A minibinder against a UspA domain from Bacillaceae

The binder covers a mostly helical surface on its target, a UspA domain-containing protein from Bacillaceae. Leucine, valine, isoleucine and tyrosine side chains lie there among glutamates and aspartates, with loops bordering the helices. The binder is a helical protein of 64 residues that meets this surface mainly through its first two helices.

Target sequence: MRKYTNVLVAYDGSDLSMKALNEAITMAKENPALQIDVVTALNPTAQISSAVVYASILNELRKEAVDLLKVVSDVLYEQLPNHVVRTMVLEGNPGNEIVKYANDHERDLIIMGSRGLNGLREWFLGSVSHAVLQRSHCPVLIIK

Starting binder: MSEAERKLRERVRNREEGQRRFVRRASEEAGDDGELLAHLLALIANYFGFKFARAVELYEEERQ

Co-folded model of the target and the binder:
């Protein structure tokens, strides 16, 4: 049964975020009207000191995030050629930015892994997913 | 599995190589400025989702 139509996937390149992406793709294949936005977060909030050097590394990380999402976009276009799909790099506190994006773009479901790239044990909830669960105004599907 | 899916899985498998690449960049850019280095390592650790202490370990490994 189709319930969700505007899905947001939080993707950080971890194995669990890959499973979250695949779940969204599966849902879209079952619902032609489903739209997928995939976001990854870059957290530059600790800005300080030598602006030139810090900006240089931040720009390289930004490029890494864009390159990551370019590969994600290729998968989405290949697997869902008739769906509306979108990718975006968010900058700021990941939990805050994911929730803000979901609200601003009227997403009706967030899908994310229980933990990120250096996730702890399976039963432990990472800080980003914990923050999203506490603050989200829409359902959150946690992939374990 | 498509080539795009394979590339995506490869990026997941190669995450430590990416971490080390950025740690090397931070080392090169910071030079002898320890305060700047600490901030760059924190930035990298935040992006890749690992602890700052691990970022310091990677930095020390890359210097040897």
């Amino acid at each position: 049964m189709r319930k969700y139509t505007n899905v947001l996937v939080a993707y950080d390149g971890s194995d669990l975020s890959m499973k979250a992406l695949n779940e969204a793709i599966t849902m879209a294949k079952e619902n032609p009207a489903l739209q997928i936005d995939v976001v990854t977060a870059l957290n530059p909030t600790a800005q300080i000191s030598s602006a030139v050097v810090y900006a240089s590394i931040l720009n390289e990380l930004r490029k890494e995030a864009v390159d990551l999402l370019k590969v994600v976009s290729d998968v989405l276009y290949e697997q869902l050629p008739n769906h509306v799909v979108r990718t975006m790099v968010l900058e700021g506190n990941p939990g805050n930015e994911i929730v803000k994006y979901a609200n601003d773009h009227e997403r009706d479901l967030i899908i994310m892994g229980s933990r990120g790239l250096n996730g702890l044990r399976e039963w432990f909830l990472g800080s980003v997913s914990h923050a999203v669960l506490q603050r989200s105004h829409c359902p959150v599907l946690i992939i374990k | 599995m498509s080539e795009a899916e394979r590339k995506l899985r490869e990026r997941v498998r190669n995450r430590e190589e990416g971490q080390r690449r950025f740690v090397r960049r931070a080392s090169e850019e910071a030079g002898d400025d320890g305060e700047l280095l600490a901030h760059l390592l924190a930035l990298i650790a935040n992006y890749f989702g690992f602890k700052f202490a691990r970022a310091v370990e990677l930095y020390e490994e890359e210097r040897q």

All structures and changes in binding come from a computational assessment of predicted interfaces, and none is measured. Each round applies edits to the template, the best design so far, which is replaced only by a variant that ranks higher.

Following R25E/E29D, both in the binder's first helix, the complex shows greatly impaired predicted binding. In the template, R25 rests against target I57 and E29 against target V53. The variant cannot be placed reliably, so its contacts are unknown. Reversing a positive charge near target E60 may cause repulsion, though the two edits are not separated.

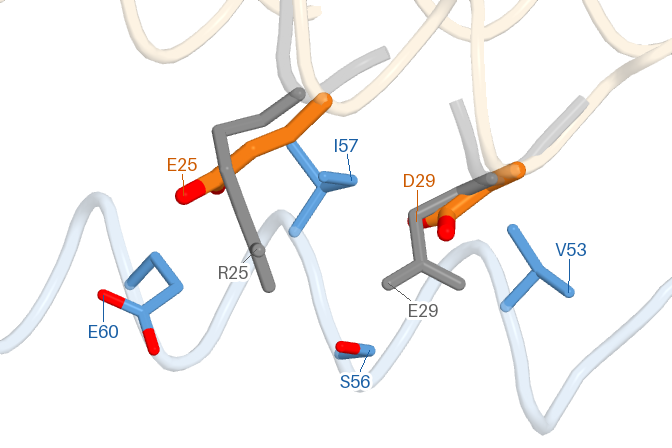
R25E/E29D is laid onto the template's pose near target V53, S56, I57 and E60, with old side chains gray, new ones orange and target residues blue. In every panel, a dashed line is a polar contact in that particular model; some don't hold up in repeat predictions, and the text doesn't count them.

The A26Y/L40F variant is predicted to be a far worse binder than the template. Binder A26 only grazes target I57, while L40, on the second helix, fits against target V53, Y54 and I57. No dependable pose emerges after the edits. Two added aromatic rings plausibly overcrowd the space around the same isoleucine.

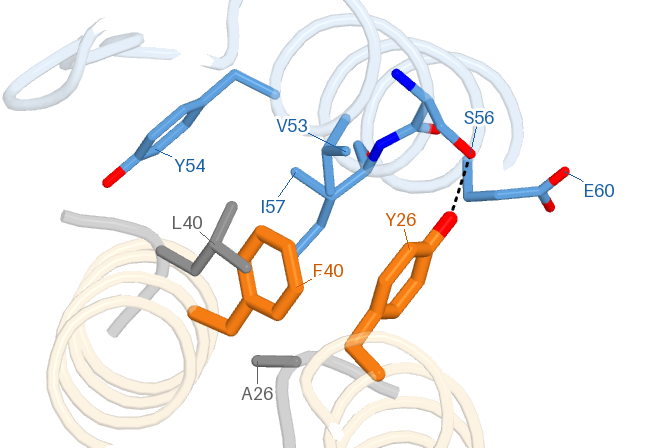
A26Y/L40F is shown with target V53, Y54, S56, I57 and E60.

Consider next H39E/Y47L, in the second helix, which is predicted to hurt binding. Binder H39 touches target I48, and Y47 lies among target L42, L61, E64 and A65. The variant's placement is uncertain. Leucine may lack the reach and broad face that let tyrosine span these residues, but the new glutamate could also contribute.

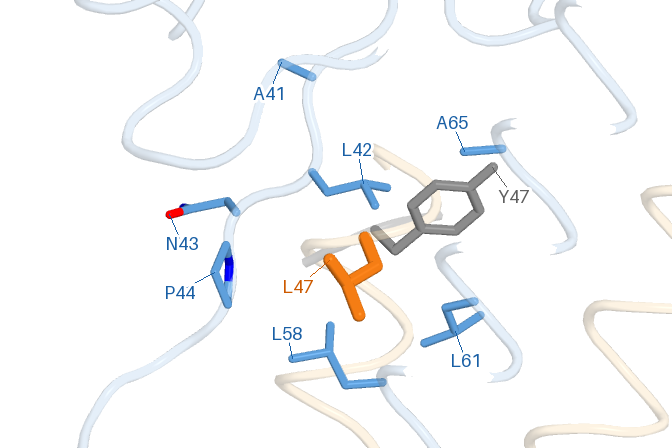
Y47L is shown among target residues including L42, L58, L61 and A65.

Following F50I, modelled binding improves greatly. In the loop after the binder's second helix, the phenylalanine leans on target N118, whereas the isoleucine just brushes target L117. So light a contact does not explain the gain, although a smaller side chain may be easier to accommodate beside this target loop. F50I is carried forward.

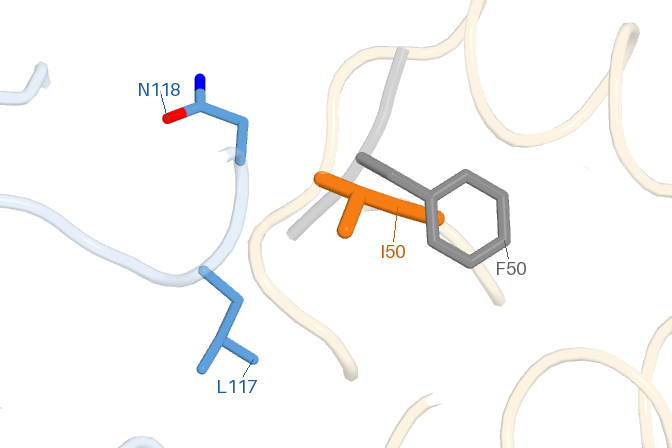
F50I is shown beside target L117 and N118.

Against this new template, H39R/Y47L is expected to be a much poorer binder. Binder H39 now meets target I48 and Y54, and Y47 adds a hydrogen bond to the backbone of target A65 to its earlier contacts. The variant has no trustworthy pose. Both pairs containing Y47L lose ground, which suggests that the tyrosine matters, though each also alters position 39.

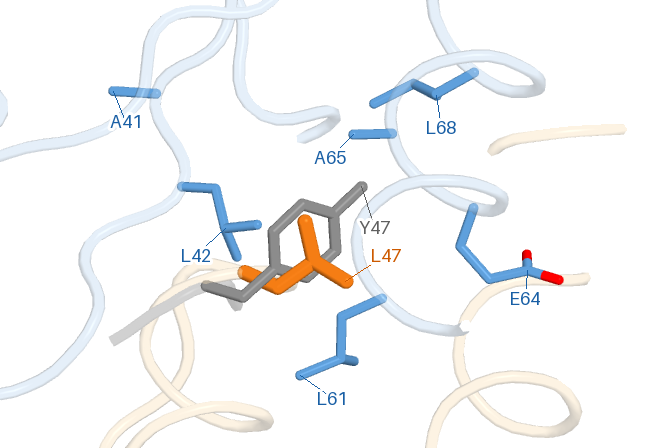
Y47L is shown with target A41, L42, L61, E64, A65 and L68.

The next round brings R15S/F22Y to the first helix, and predicted binding suffers severely. Binder R15 hydrogen bonds to the backbone of target D12 and lies against G13 and L117, while serine keeps no lasting contact. Tyrosine at position 22 retains the ring's contacts with target E60 and L61 and forms a hydrogen bond to E64. Losing the arginine's reach is a likely cost, and a hydroxyl may be no asset here.

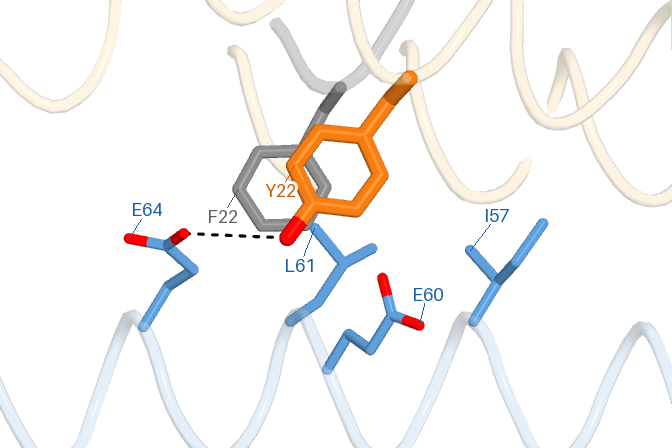
F22Y is shown against target I57, E60, L61 and E64.

With F22P/H39D, the complex shows sharply reduced binding in the model. Proline still touches target E60 and L61 but loses the phenylalanine's contact with E64, and aspartate gives up the histidine's contacts with target I48 and Y54. Proline also lacks the backbone hydrogen-bond donor that a helix uses, so it may distort the binder's first helix.

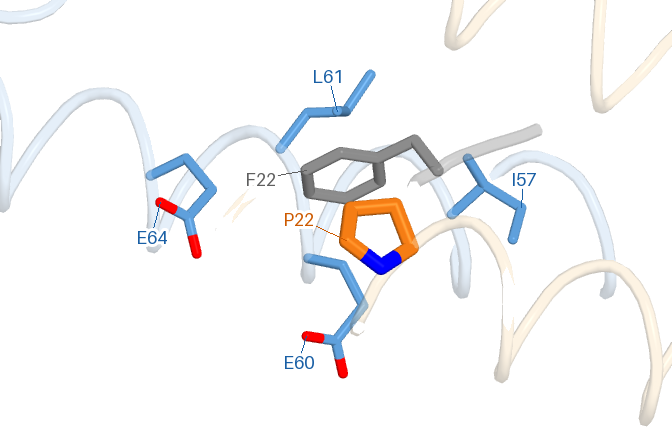
F22P is shown with target I57, E60, L61 and E64.

The R9F/E29A variant is computed to be a better binder than the template. On the first helix, phenylalanine takes over the arginine's contact with target M18, and aromatic rings generally pair well with methionine. Alanine only skims target V53 and I57, where glutamate was in close contact. Each edit removes a charge from beside nonpolar side chains, so either could account for the gain. Both enter the template.

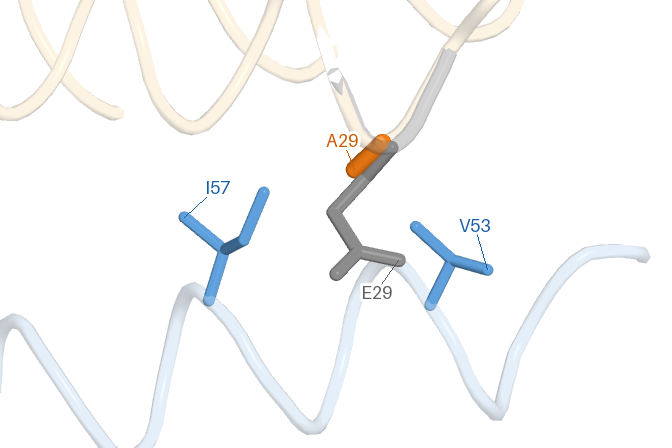
E29A is shown beside target V53 and I57.

Take A4L/L8R, near the start of the first helix: it badly hurts predicted binding. Binder A4 sits against target D74 and V75, and L8 nestles among target M18, V71 and V75. Neither replacement holds a stable contact, and the salt bridge from binder R11 to target E64 disappears. A charge in a nonpolar patch, extra bulk at position 4, or both may dislodge this end of the helix.

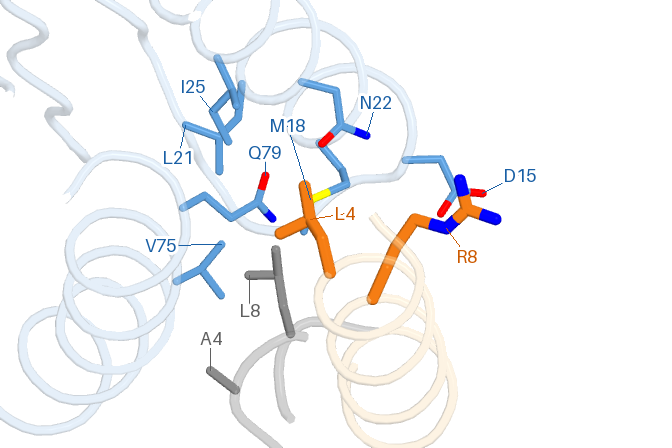
A4L/L8R is shown with target residues including M18, L21, V75 and Q79.

Following R15N/H39R, computed binding is greatly impaired. In this template, R15 runs along target G13 and S14 and holds D12 through a salt bridge and a backbone hydrogen bond. The shorter, neutral asparagine touches only target L117. Arginine at position 39 trades the histidine's fit against target A46, I48 and Y54 for glancing contacts, so both sites may share the loss.

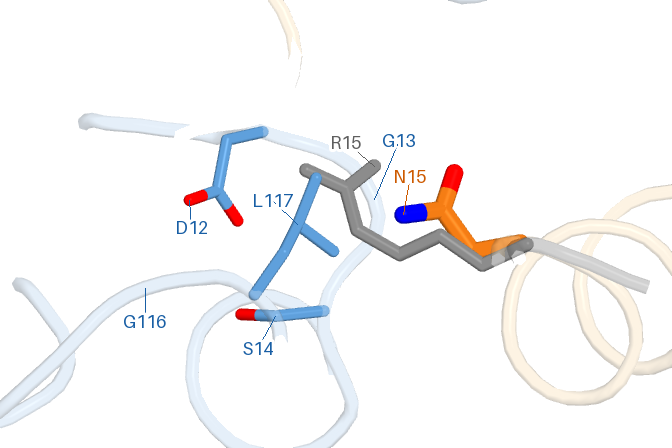
R15N is shown near target D12, G13, S14, G116 and L117.

R15K/L36F is predicted to bind far less well than the template. The edits replace the arginine that grips target D12 and a second-helix leucine lying against target V53, and the resulting complex is too uncertain to read. Lysine keeps the charge but lacks arginine's flat array of hydrogen-bond donors. That difference may matter, as may the bulk of the phenylalanine.

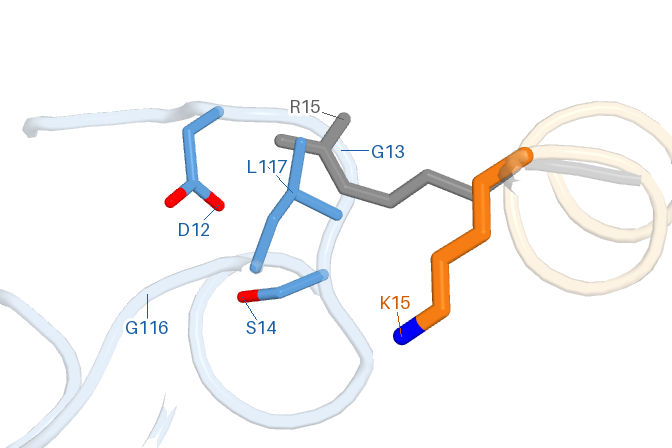
R15K is shown with target D12, G13, S14, G116 and L117.

Now consider R25L, which weakens modelled binding. In the template, R25 lies across target I57 and E60, forms a salt bridge with E60 and hydrogen bonds to S56. Leucine keeps only a faint touch on I57. Arginine seems to suit this mixed surface because its hydrocarbon stem covers the isoleucine while its charged tip reaches polar partners.

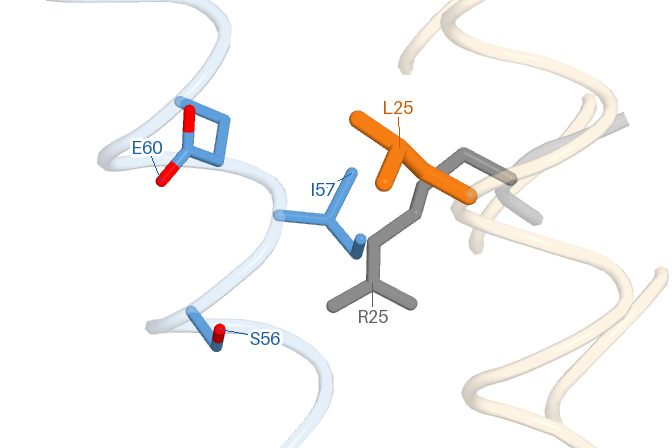
R25L is shown beside target S56, I57 and E60.

After R25W/L40T, the complex shows much weaker predicted binding. Tryptophan rests on target E60 but loses the arginine's salt bridge, its hydrogen bond to S56 and its contact with I57. Threonine still meets target Y54 and I57, though it offers less nonpolar surface than leucine. The loss fits a preference for arginine at position 25, with L40T possibly adding to it.

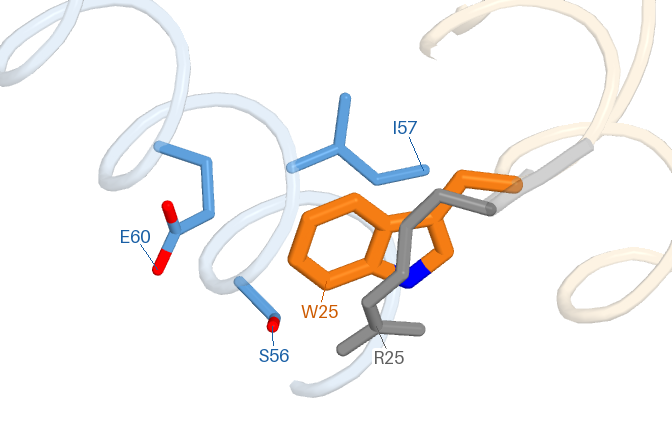
R25W is shown against target S56, I57 and E60.

The G18L/A53S variant is expected to be a better binder than the template. Glycine makes no steady contact, whereas leucine reaches from the first helix to target E64, which loses its salt bridge with binder R21. Position 53, in the third helix, has no lasting target contact before or after. Added packing and a firmer helix make G18L the likelier contributor, but it is not tested alone. Both edits are kept.

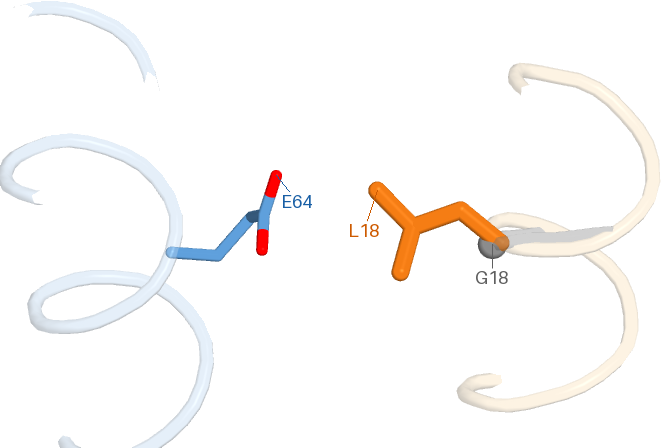
G18L is shown next to target E64.

Turn to R11E, in the first helix: it is predicted to hurt binding. Binder R11 forms a salt bridge with target E64 and stretches over D67, L68 and V71, while glutamate scarcely reaches L68. The likely cost is lost packing together with a negative charge placed near two acidic target residues.

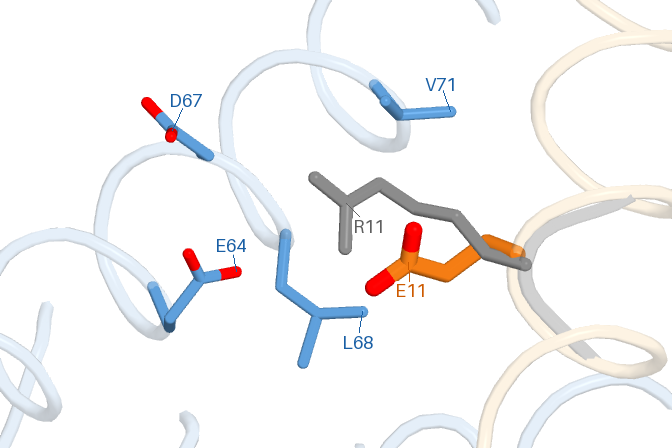
R11E is shown with target E64, D67, L68 and V71.

Following H39D alone, predicted binding is about unchanged. The histidine's contact with target Y54 gives way to a hydrogen bond from aspartate to target S49, apparently an even exchange. This suggests that proline drives the loss in F22P/H39D, although the template differs between those rounds. Histidine is retained.

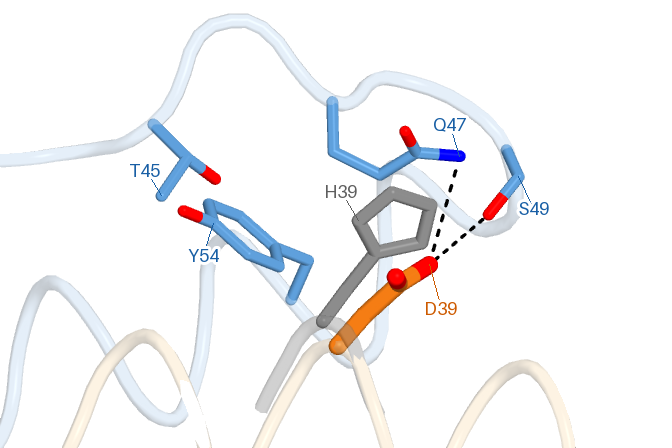
H39D is shown near target T45, Q47, S49 and Y54.

The F22M variant is modelled as a far worse binder than the template. Methionine keeps the contacts with target E60 and L61 but not E64. Elsewhere, binder R25 loses its hydrogen bond to target S56, and binder V12 parts from target S14. Hydrophobic character alone appears insufficient, and the rigid phenyl ring may help to seat the helix.

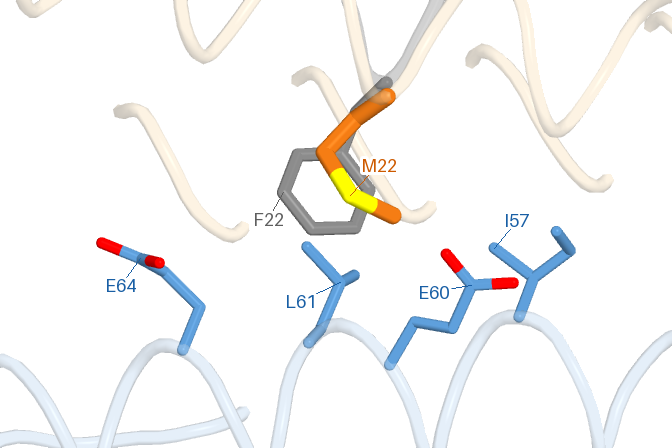
F22M is shown against target I57, E60, L61 and E64.

Next comes R11W/L36Q, which greatly lowers predicted binding. Tryptophan contacts target G13 and L68 and replaces the salt bridge to E64 with a hydrogen bond. Glutamine stays against target V53 and hydrogen bonds to S50, which leucine simply touched. Binder V12 loses its contacts with target S14, D15 and M18, suggesting that the bulky ring next to it shifts the first helix, though the edits are not separated.

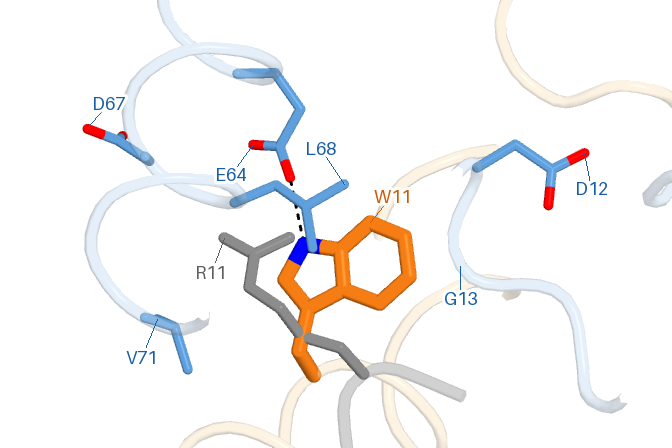
R11W is shown with target D12, G13, E64, D67, L68 and V71.

With E35A, the complex shows essentially the same computed binding. Neither side chain at this second-helix position makes a persistent target contact, which probably explains the tolerance. Elsewhere, binder L8 gains a contact with target V72 and binder R11 loses one with target D67. The edit is not kept.

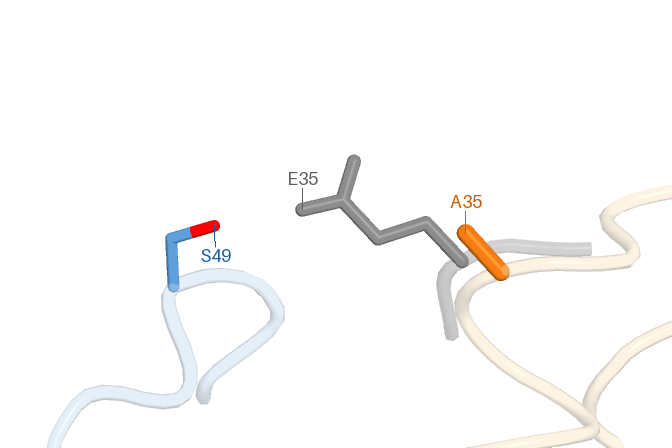
E35A is shown near target S49.

The best design of the series carries R9F/G18L/E29A/F50I/A53S. It is predicted to bind far better than the starting binder, and its interface is modelled with confidence.

Final binder: MSEAERKLFERVRNREELQRRFVRRASEAAGDDGELLAHLLALIANYFGIKFSRAVELYEEERQ

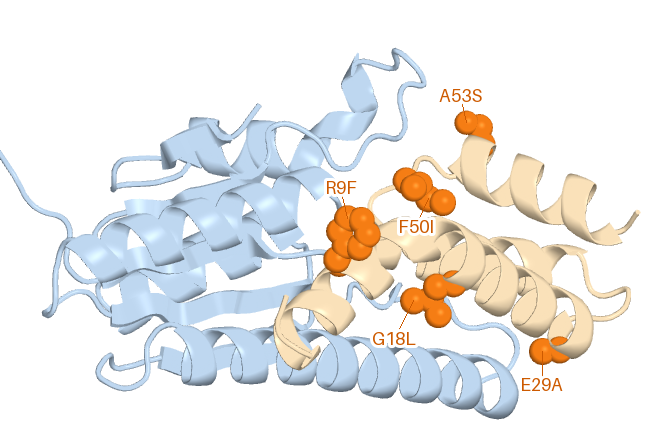
The whole final complex is shown with the target pale blue, the binder pale orange and the side chains that differ from the start as orange spheres.

The predictions favor a binder that pairs this target's acidic residues with arginines and covers the nonpolar patches between them. On the first helix, binder R11, R15 and R25 engage target E64, D12 and E60, respectively, and binder F22 presents a plain aromatic ring to target E60, L61 and E64. Single edits support R11, F22 and R25, while the case for R15 rests on paired edits. Paired edits also point to leucine at binder position 8 against target M18, V71 and V75, leucines at 36 and 40 along target V53, Y54 and I57, and tyrosine at 47 between target L42 and A65.

Isoleucine is strongly favored over phenylalanine at binder position 50. Nonpolar residues at 9, 18 and 29 accompany predicted gains, though none is isolated, while position 35 tolerates alanine and position 39 aspartate. The predictions argue against removing or reversing the charges that face the target's acids, putting proline in the first helix, and introducing charge or extra bulk where the binder's leucines already fit.